# Shaping a minibinder against an enterococcal PTS EIIA domain

The starting design is a helical minibinder of 94 residues. It lays its fourth helix across loops and helices of the target, a PTS EIIA type-2 domain-containing protein from Enterococcus.

Target sequence: MELISKELIDLNQSCSSKQEVFEQAAAIAFQHGRITDQEKVVEGLFQREAQTSTGMIDGFAIPHTQNEAVKVPSIIILRNAADIEWETMDDSNVRFVLAILIPKQAENNLHLKILSAISRKLMDERYRKFLLAAESRTEVVDLLEGIS

Starting binder sequence: NKKEKKEAKKKIKKLEKLVEKLSPKDRKRAKKILKKAEKFLDKIEDKEAEKVAEALKIVEGAEKQFEEALKNPGGKVSPLAALVSMLPLLADLV

Co-folded model of the target and the binder:
Amino acid sequence: MELISKELIDLNQSCSSKQEVFEQAAAIAFQHGRITDQEKVVEGLFQREAQTSTGMIDGFAIPHTQNEAVKVPSIIILRNAADIEWETMDDSNVRFVLAILIPKQAENNLHLKILSAISRKLMDERYRKFLLAAESRTEVVDLLEGIS
Amino acid sequence: NKKEKKEAKKKIKKLEKLVEKLSPKDRKRAKKILKKAEKFLDKIEDKEAEKVAEALKIVEGAEKQFEEALKNPGGKVSPLAALVSMLPLLADLV
């Protein structure tokens, strides 16, 4: 099963809070057989978020959890129609979320490798703009090629 | 690994000096990021050699990107963006 897949992408979300984002990400992951327990995944996302916010810059956030309910490494991608209140490093609100779900038994470095690859892409303003403007899920998959 | 942790801290201190070149708003944000980065480095025990080596690698990468961004104003990567990428990676080592 692929780390990034069109089935894990929703570009037309209408979440109003971080809670709803985490719930929607878990629901998508559950629907596509990536996790076994939505509540445990949501709890894990909040537990990691509590250490330090995963809100980045220019409307992006990378919430993540290494969690016993995750079967397969997965990135759930949600673009929201409106700003979501989220602590970020540039005081922006969040519109684009990459939720990174890692199995508990995965190598210690797997999440770090994935986070590093995503961070390198997101440092580039052009990639951030292309992701925010993407017109199809296929375009998002293509833009994130190389992470998988 | 005690030497690598000290080296990572030296690079944070170098970055603290370089952030003075940023706008007042970005300088304040960059200083907060660097302070948090140093706190995460302090939480990594010296005996955890693999984590210390990875922390140094993360800081070195951020330093290179930050310096390149300073040399190329208006480029694809801002100085602040280079520092932002470092923090979640360091937090996950703790």

All structures and binding effects described here come from computation, and none has been measured.

The binder's fourth helix brings Val84, Pro88 and Leu89 against nonpolar target side chains, while its Asp92 meets the target's Arg48 and His64. The second helix lies along the target's loops, and the third helix and following loop approach the target's Met123. Each trial makes substitutions in the reference, the best binder so far, and is compared with it.

## The second helix and the nonpolar surface

What happens with Ile33 to Glu, in the second helix, where isoleucine rests on the target's Met89? Computed binding goes down sharply. Glutamate only grazes the methionine, and the binder's Arg29 loses its backbone hydrogen bond to the target's Asp90. A charge probably suits this greasy spot poorly.

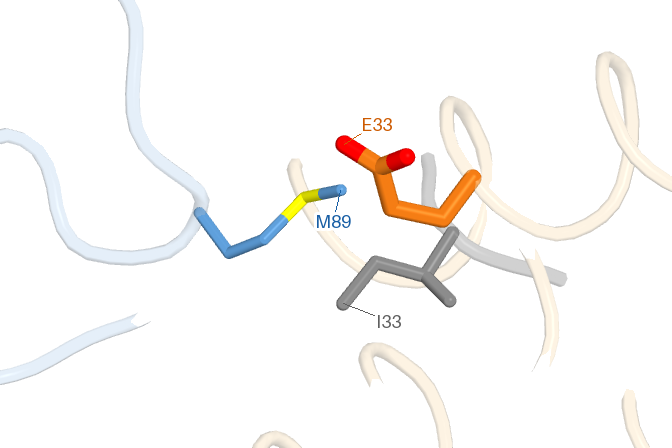
Ile33 to Glu beside the target's Met89, with the old side chain gray, the new one orange and target residues blue. Here and below, any dashes link polar atoms that lie close in one sampled model; the text goes by what most predictions agree on, which may be fewer bonds.

How do Phe40 to Val and Leu89 to Phe fare together? Phe40, in the second helix, touches the target's Thr52, and Leu89 meets its Leu112, Leu115 and Ser116. The pair ranks far worse. Val40 makes no lasting contact, and Phe89 trades Leu112 for Ser119. Lost packing at either site could be responsible.

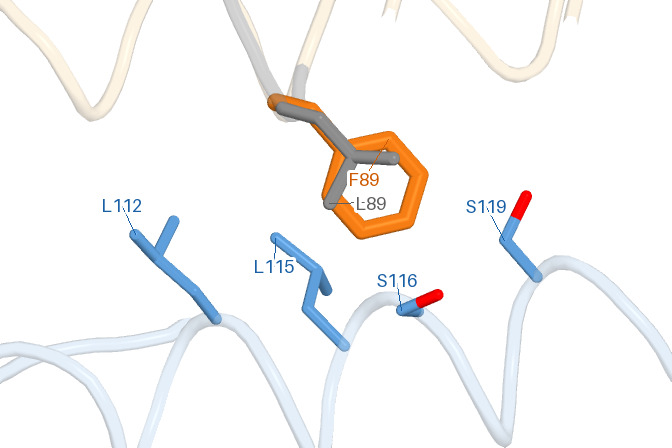
Leu89 to Phe with the target's Leu112, Leu115, Ser116 and Ser119.

What about Val77 to Ile with Leu93 to Phe? Val77 lies in the loop against the target's Met123, while Leu93 just brushes its Leu112. This design is expected to be a much weaker binder. Both contacts persist, but the binder's Lys76 loses its backbone hydrogen bond to the target's Glu125. Extra bulk may displace the loop.

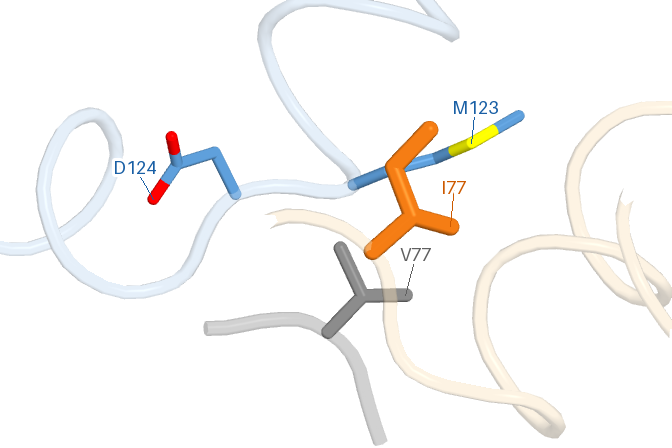
Val77 to Ile near the target's Met123 and Asp124.

What follows from Lys76 to Gly and Ser85 to Ala? Besides its backbone bond, Lys76 touches the target's Asp124 and Arg126, and Ser85 meets its Met123. Computed binding goes up, and this becomes the reference. Gly76 keeps the bond without placing a positive charge beside Arg126, while Ala85 and Ala81 both rest on Met123. Reduced repulsion and better nonpolar packing may each contribute.

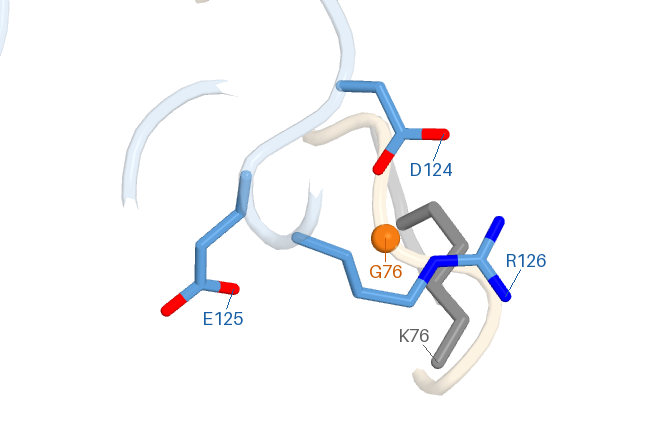
Lys76 to Gly beside the target's Asp124, Glu125 and Arg126.

What is the effect of Val84 to Ile with Leu89 to Lys? Val84 touches the target's Met56, Ile57 and Met89, and Leu89 covers its Leu112, Leu115 and Ser116. The result is far inferior by the score. Ile84 retains valine's partners, but Lys89 keeps only Ser116, making the charge beside two leucines the likelier culprit.

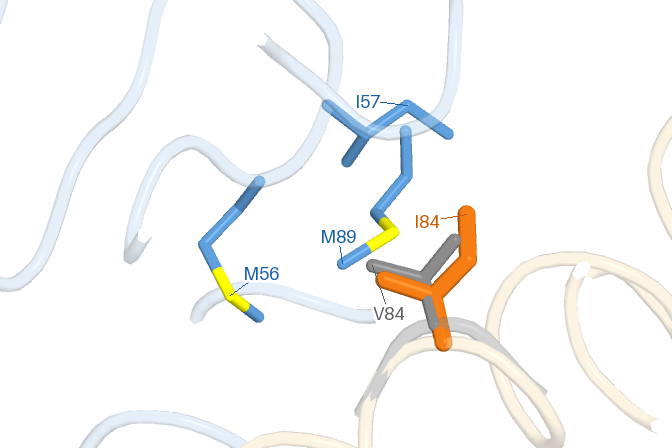
Val84 to Ile among the target's Met56, Ile57 and Met89.

Where do Phe40 to Ser and Val84 to Trp lead, replacing the ring on the target's Thr52 and the valine amid its Met56, Ile57 and Met89? The design is predicted to bind much more weakly. Ser40 has no stable partner, and Trp84 loses Ile57. Serine may be too short, tryptophan too bulky, or both.

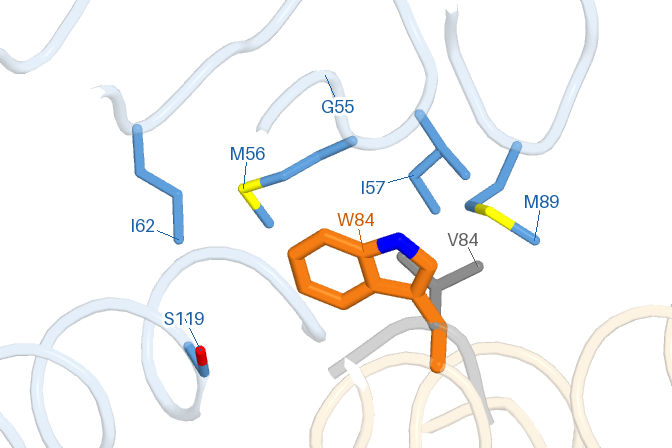
Val84 to Trp with target residues including Met56, Ile57 and Met89.

## The acidic loop and neighboring nonpolar patch

How does Arg29 to Lys compare? This second-helix arginine hydrogen-bonds to the backbone of the target's Asp90 and forms a salt bridge with its Asp91. The variant ranks worse. Lysine keeps the hydrogen bond but loses the bridge, perhaps because its single amino group cannot span both partners.

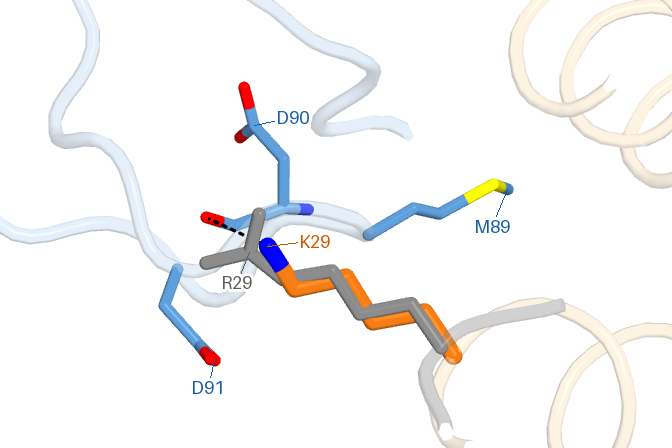
Arg29 to Lys beside the target's Met89, Asp90 and Asp91.

What comes of Glu54 to Gln and Ala81 to Val? Glu54, in the third helix, grazes the target's Leu112, and Ala81, in the fourth, sits on its Met123. Computed binding goes down steeply. Gln54 remains peripheral. Val81 adds the target's Ile57, but the binder's Val77 and Pro88 lose contacts, so a branched side chain may wedge the helix out of position.

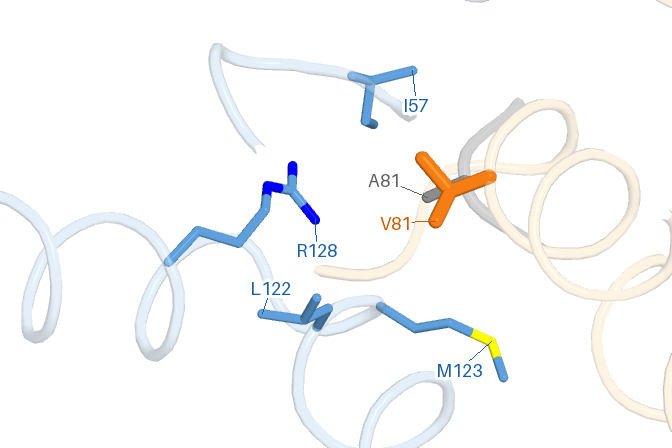
Ala81 to Val near the target's Ile57, Leu122, Met123 and Arg128.

What if Arg29 to Lys, at the target's Asp90 and Asp91, comes with Lys36 to Arg, where lysine barely reaches the target's Glu87? This pair is inferior by the score. The salt bridge again disappears, Arg36 only brushes the target's Thr52, and the binder's Ile33 loses its methionine contact. The added arginine appears to offer no compensation.

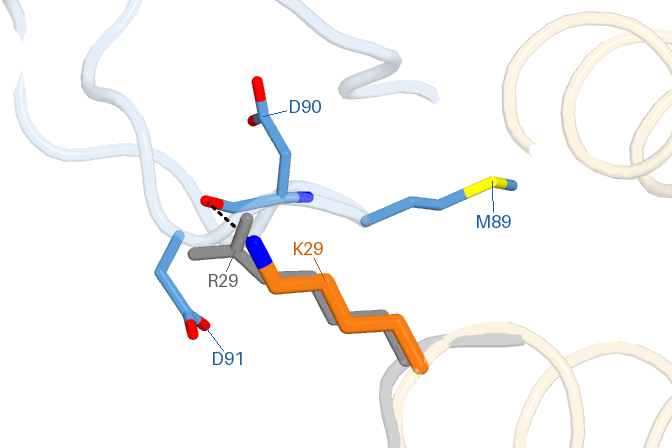
Arg29 to Lys with the target's Met89, Asp90 and Asp91.

How do Ile33 to Ala and Val84 to Glu perform? Both original residues touch the target's Met89, and Val84 also meets its Met56 and Ile57. A weaker binder is expected. Ala33 falls out of contact, Glu84 keeps only Met89, and the binder's Arg29 loses its hydrogen bond and salt bridge. Thinner nonpolar coverage probably loosens this region.

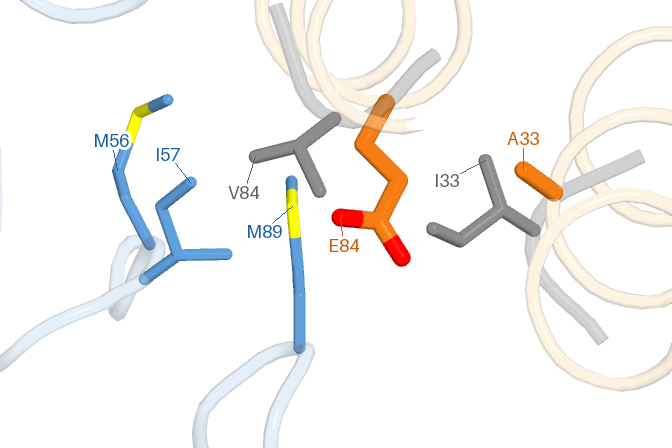
Val84 to Glu and Ile33 to Ala around the target's Met56, Ile57 and Met89.

## The fourth helix and its flanks

What does Pro88 to Ile do, where proline rests on the target's Met56 and Ile62? The design is predicted to bind more tightly and becomes the reference. Ile88 packs against Thr54 and Ile62, and its backbone hydrogen-bonds to the target's Arg48. The binder's Ala91 gains a backbone bond to the target's Gln51, although Val84 loses Ile57 and Ala85 loses Met123. Proline disrupts helical hydrogen bonding, so replacing it may let the helix settle differently.

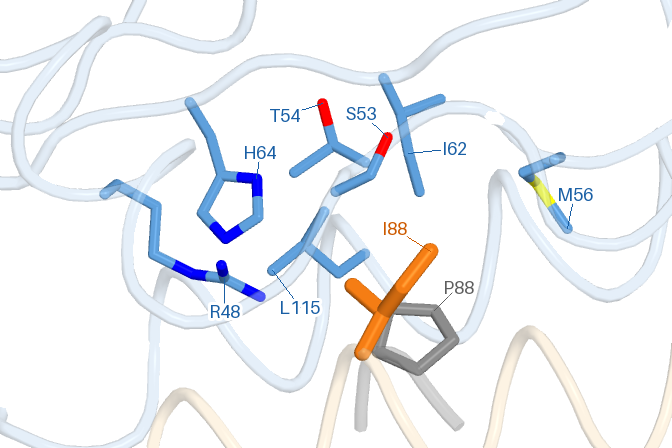
Pro88 to Ile amid target residues including Arg48, Thr54, Met56 and Ile62.

And Glu54 to Ile, with glutamate now leaning on the target's Leu112? Computed binding stays about level, and the reference stands. Isoleucine merely grazes Asn109 and Leu112, suggesting that this position is too peripheral to reward a nonpolar group.

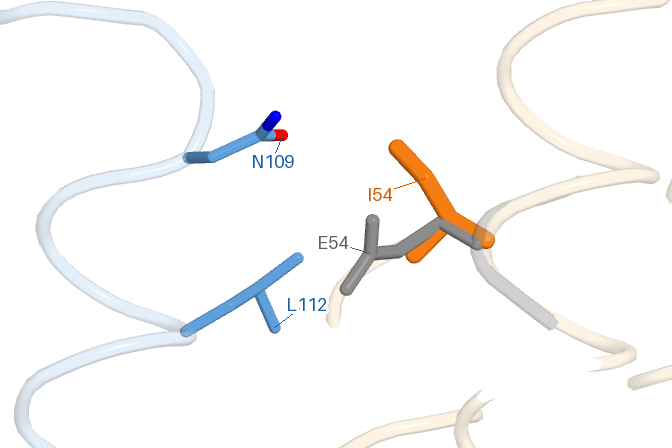
Glu54 to Ile near the target's Asn109 and Leu112.

What happens with Ile88 to Tyr and Ala91 to Arg? Ile88 contacts the target's Arg48, Thr54 and Ile62, and Ala91 bonds to its Gln51. The combination ranks much worse. The new side chains hydrogen-bond to the target's backbone at Thr54 and Ser53, but the Arg48 and Gln51 bonds vanish, and the binder's Ile33 and Phe40 lose their packing. The larger residues probably shift the binder.

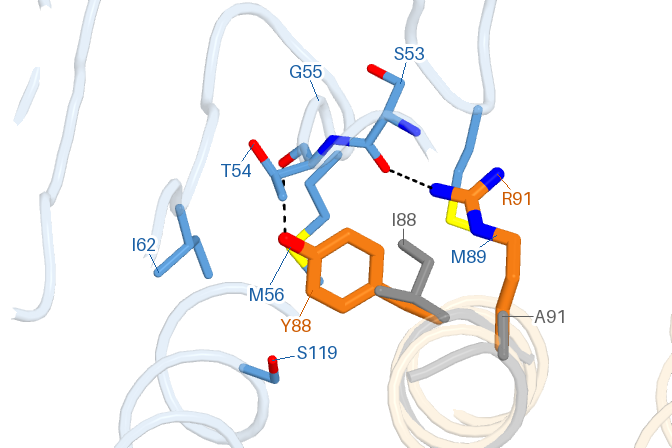
Ile88 to Tyr and Ala91 to Arg, with the old binder laid onto the new pose, near target residues including Ser53, Thr54 and Met56.

How do Arg29 to Met and Gln65 to Tyr compare? Arg29 engages the target's Asp90 and Asp91, and Gln65, in the third helix, touches its Met123. The design ranks about the same and is not kept. Met29 still touches Asp90 but makes no polar bonds, while Tyr65 adds the target's Arg120. A loss and a gain may cancel, though neither is tested alone.

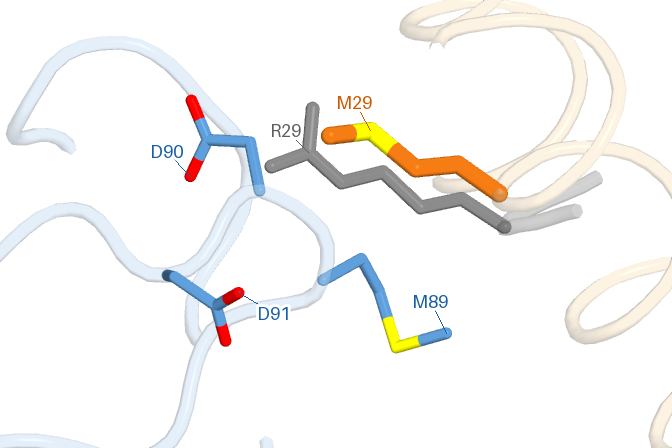
Arg29 to Met beside the target's Met89, Asp90 and Asp91.

What about Gly76 to Leu and Ala91 to Glu, whose backbones bond to the target's Glu125 and Gln51, respectively? The result is expected to be a far weaker binder. Leu76 keeps its bond and touches Arg126. Glu91 forms a salt bridge with Arg48, but the binder's Ile88 loses its bond to that arginine, and Phe40 leaves Thr52. The new contacts may displace more useful ones.

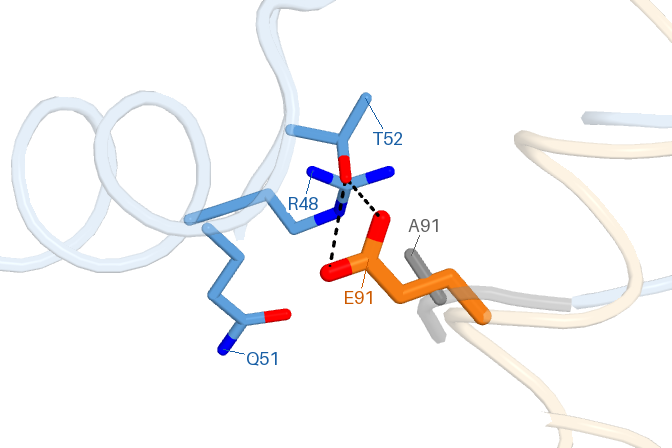
Ala91 to Glu with the target's Arg48, Gln51 and Thr52.

What follows from Ile88 to Asp, where isoleucine bonds to the target's Arg48 and packs against its Thr54 and Ile62? Computed binding goes down heavily. Aspartate makes a salt bridge with Arg48 but gives up both packing contacts. Charge pairing seems a poor replacement for nonpolar fit here.

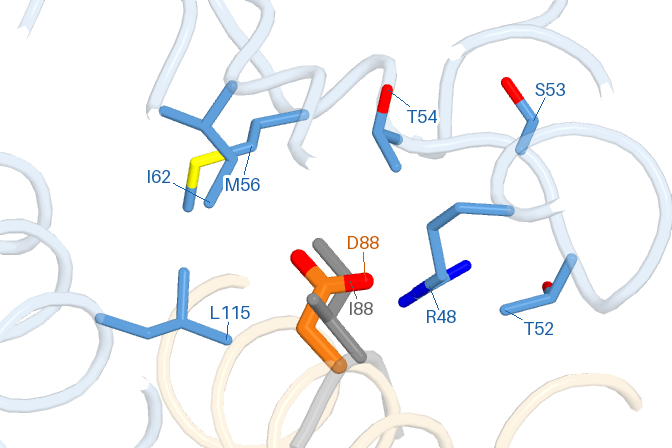
Ile88 to Asp among target residues including Arg48, Thr54 and Ile62.

How do Arg29 to Glu and Leu89 to Phe fare? Arg29 faces the target's Asp90 and Asp91, while Leu89 lies on its leucine-bearing helix. The pair is greatly inferior by the score. Phe89 touches Leu112, Leu115 and Ser116, just as leucine does, but Glu29 loses both aspartates. Repulsion is plausible, although the ring may also fit poorly.

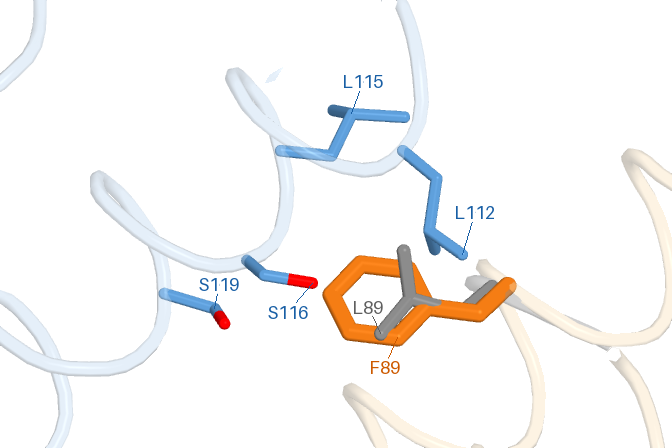
Leu89 to Phe against the target's Leu112, Leu115, Ser116 and Ser119.

What is the effect of Gln65 to Ile with Val84 to Ile? Gln65 meets the target's Met123, and Val84 its Met56 and Met89. The design ranks better and becomes the reference. Ile65 adds the target's Arg120, while Ile84 keeps both methionines. Fuller nonpolar packing probably helps, but the credit cannot be divided between them.

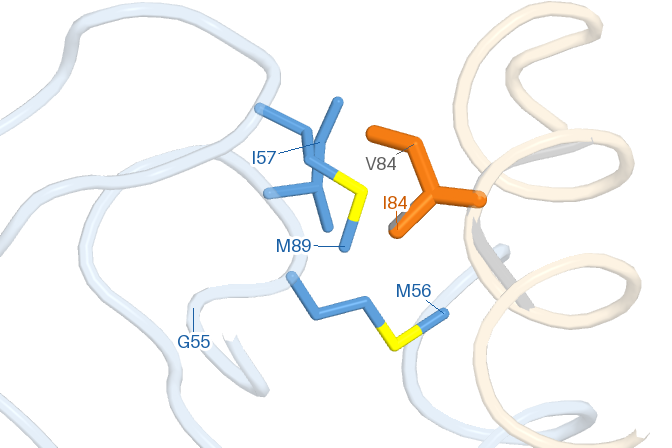
Val84 to Ile beside the target's Gly55, Met56, Ile57 and Met89.

## The whole interface

That design is the best overall and ranks far better than the start, with a confidently predicted interface. It carries Gln65 to Ile, Lys76 to Gly, Val84 to Ile, Ser85 to Ala and Pro88 to Ile.

Final binder sequence: NKKEKKEAKKKIKKLEKLVEKLSPKDRKRAKKILKKAEKFLDKIEDKEAEKVAEALKIVEGAEKIFEEALKNPGGGVSPLAALIAMLILLADLV

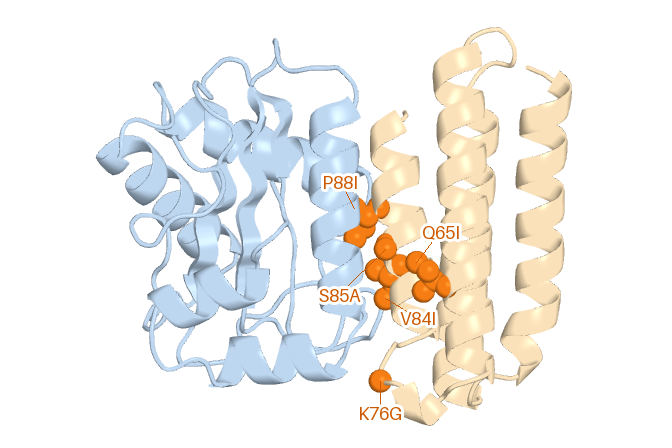
The final complex, with the target pale blue, the binder pale orange and side chains that differ from the start as orange spheres.

The predictions favor medium-sized aliphatic side chains at the center of the interface: Ile88 against the target's Thr54 and Ile62, Ile84 against its Met56 and Met89, and Leu89 against its Leu112 and Leu115. Designs with charges or aromatic rings at these positions all rank worse, though most carry another substitution too.

Around that center, the favored binder places Ile33 on the target's Met89, Phe40 on Thr52, and Ile65, Ala81 and Ala82 around Met123. Small residues at binder positions 76 and 91 accompany backbone bonds to the target's Glu125 and Gln51. Arginine ranks above lysine at position 29, facing the target's acidic loop. The binder's Asp92 meets Arg48 and His64 in both the starting and final designs, but is never varied.

The predictions argue against adding bulk at binder positions 81 and 91, shortening the side chains at 33 and 40, or trading nonpolar packing for a salt bridge.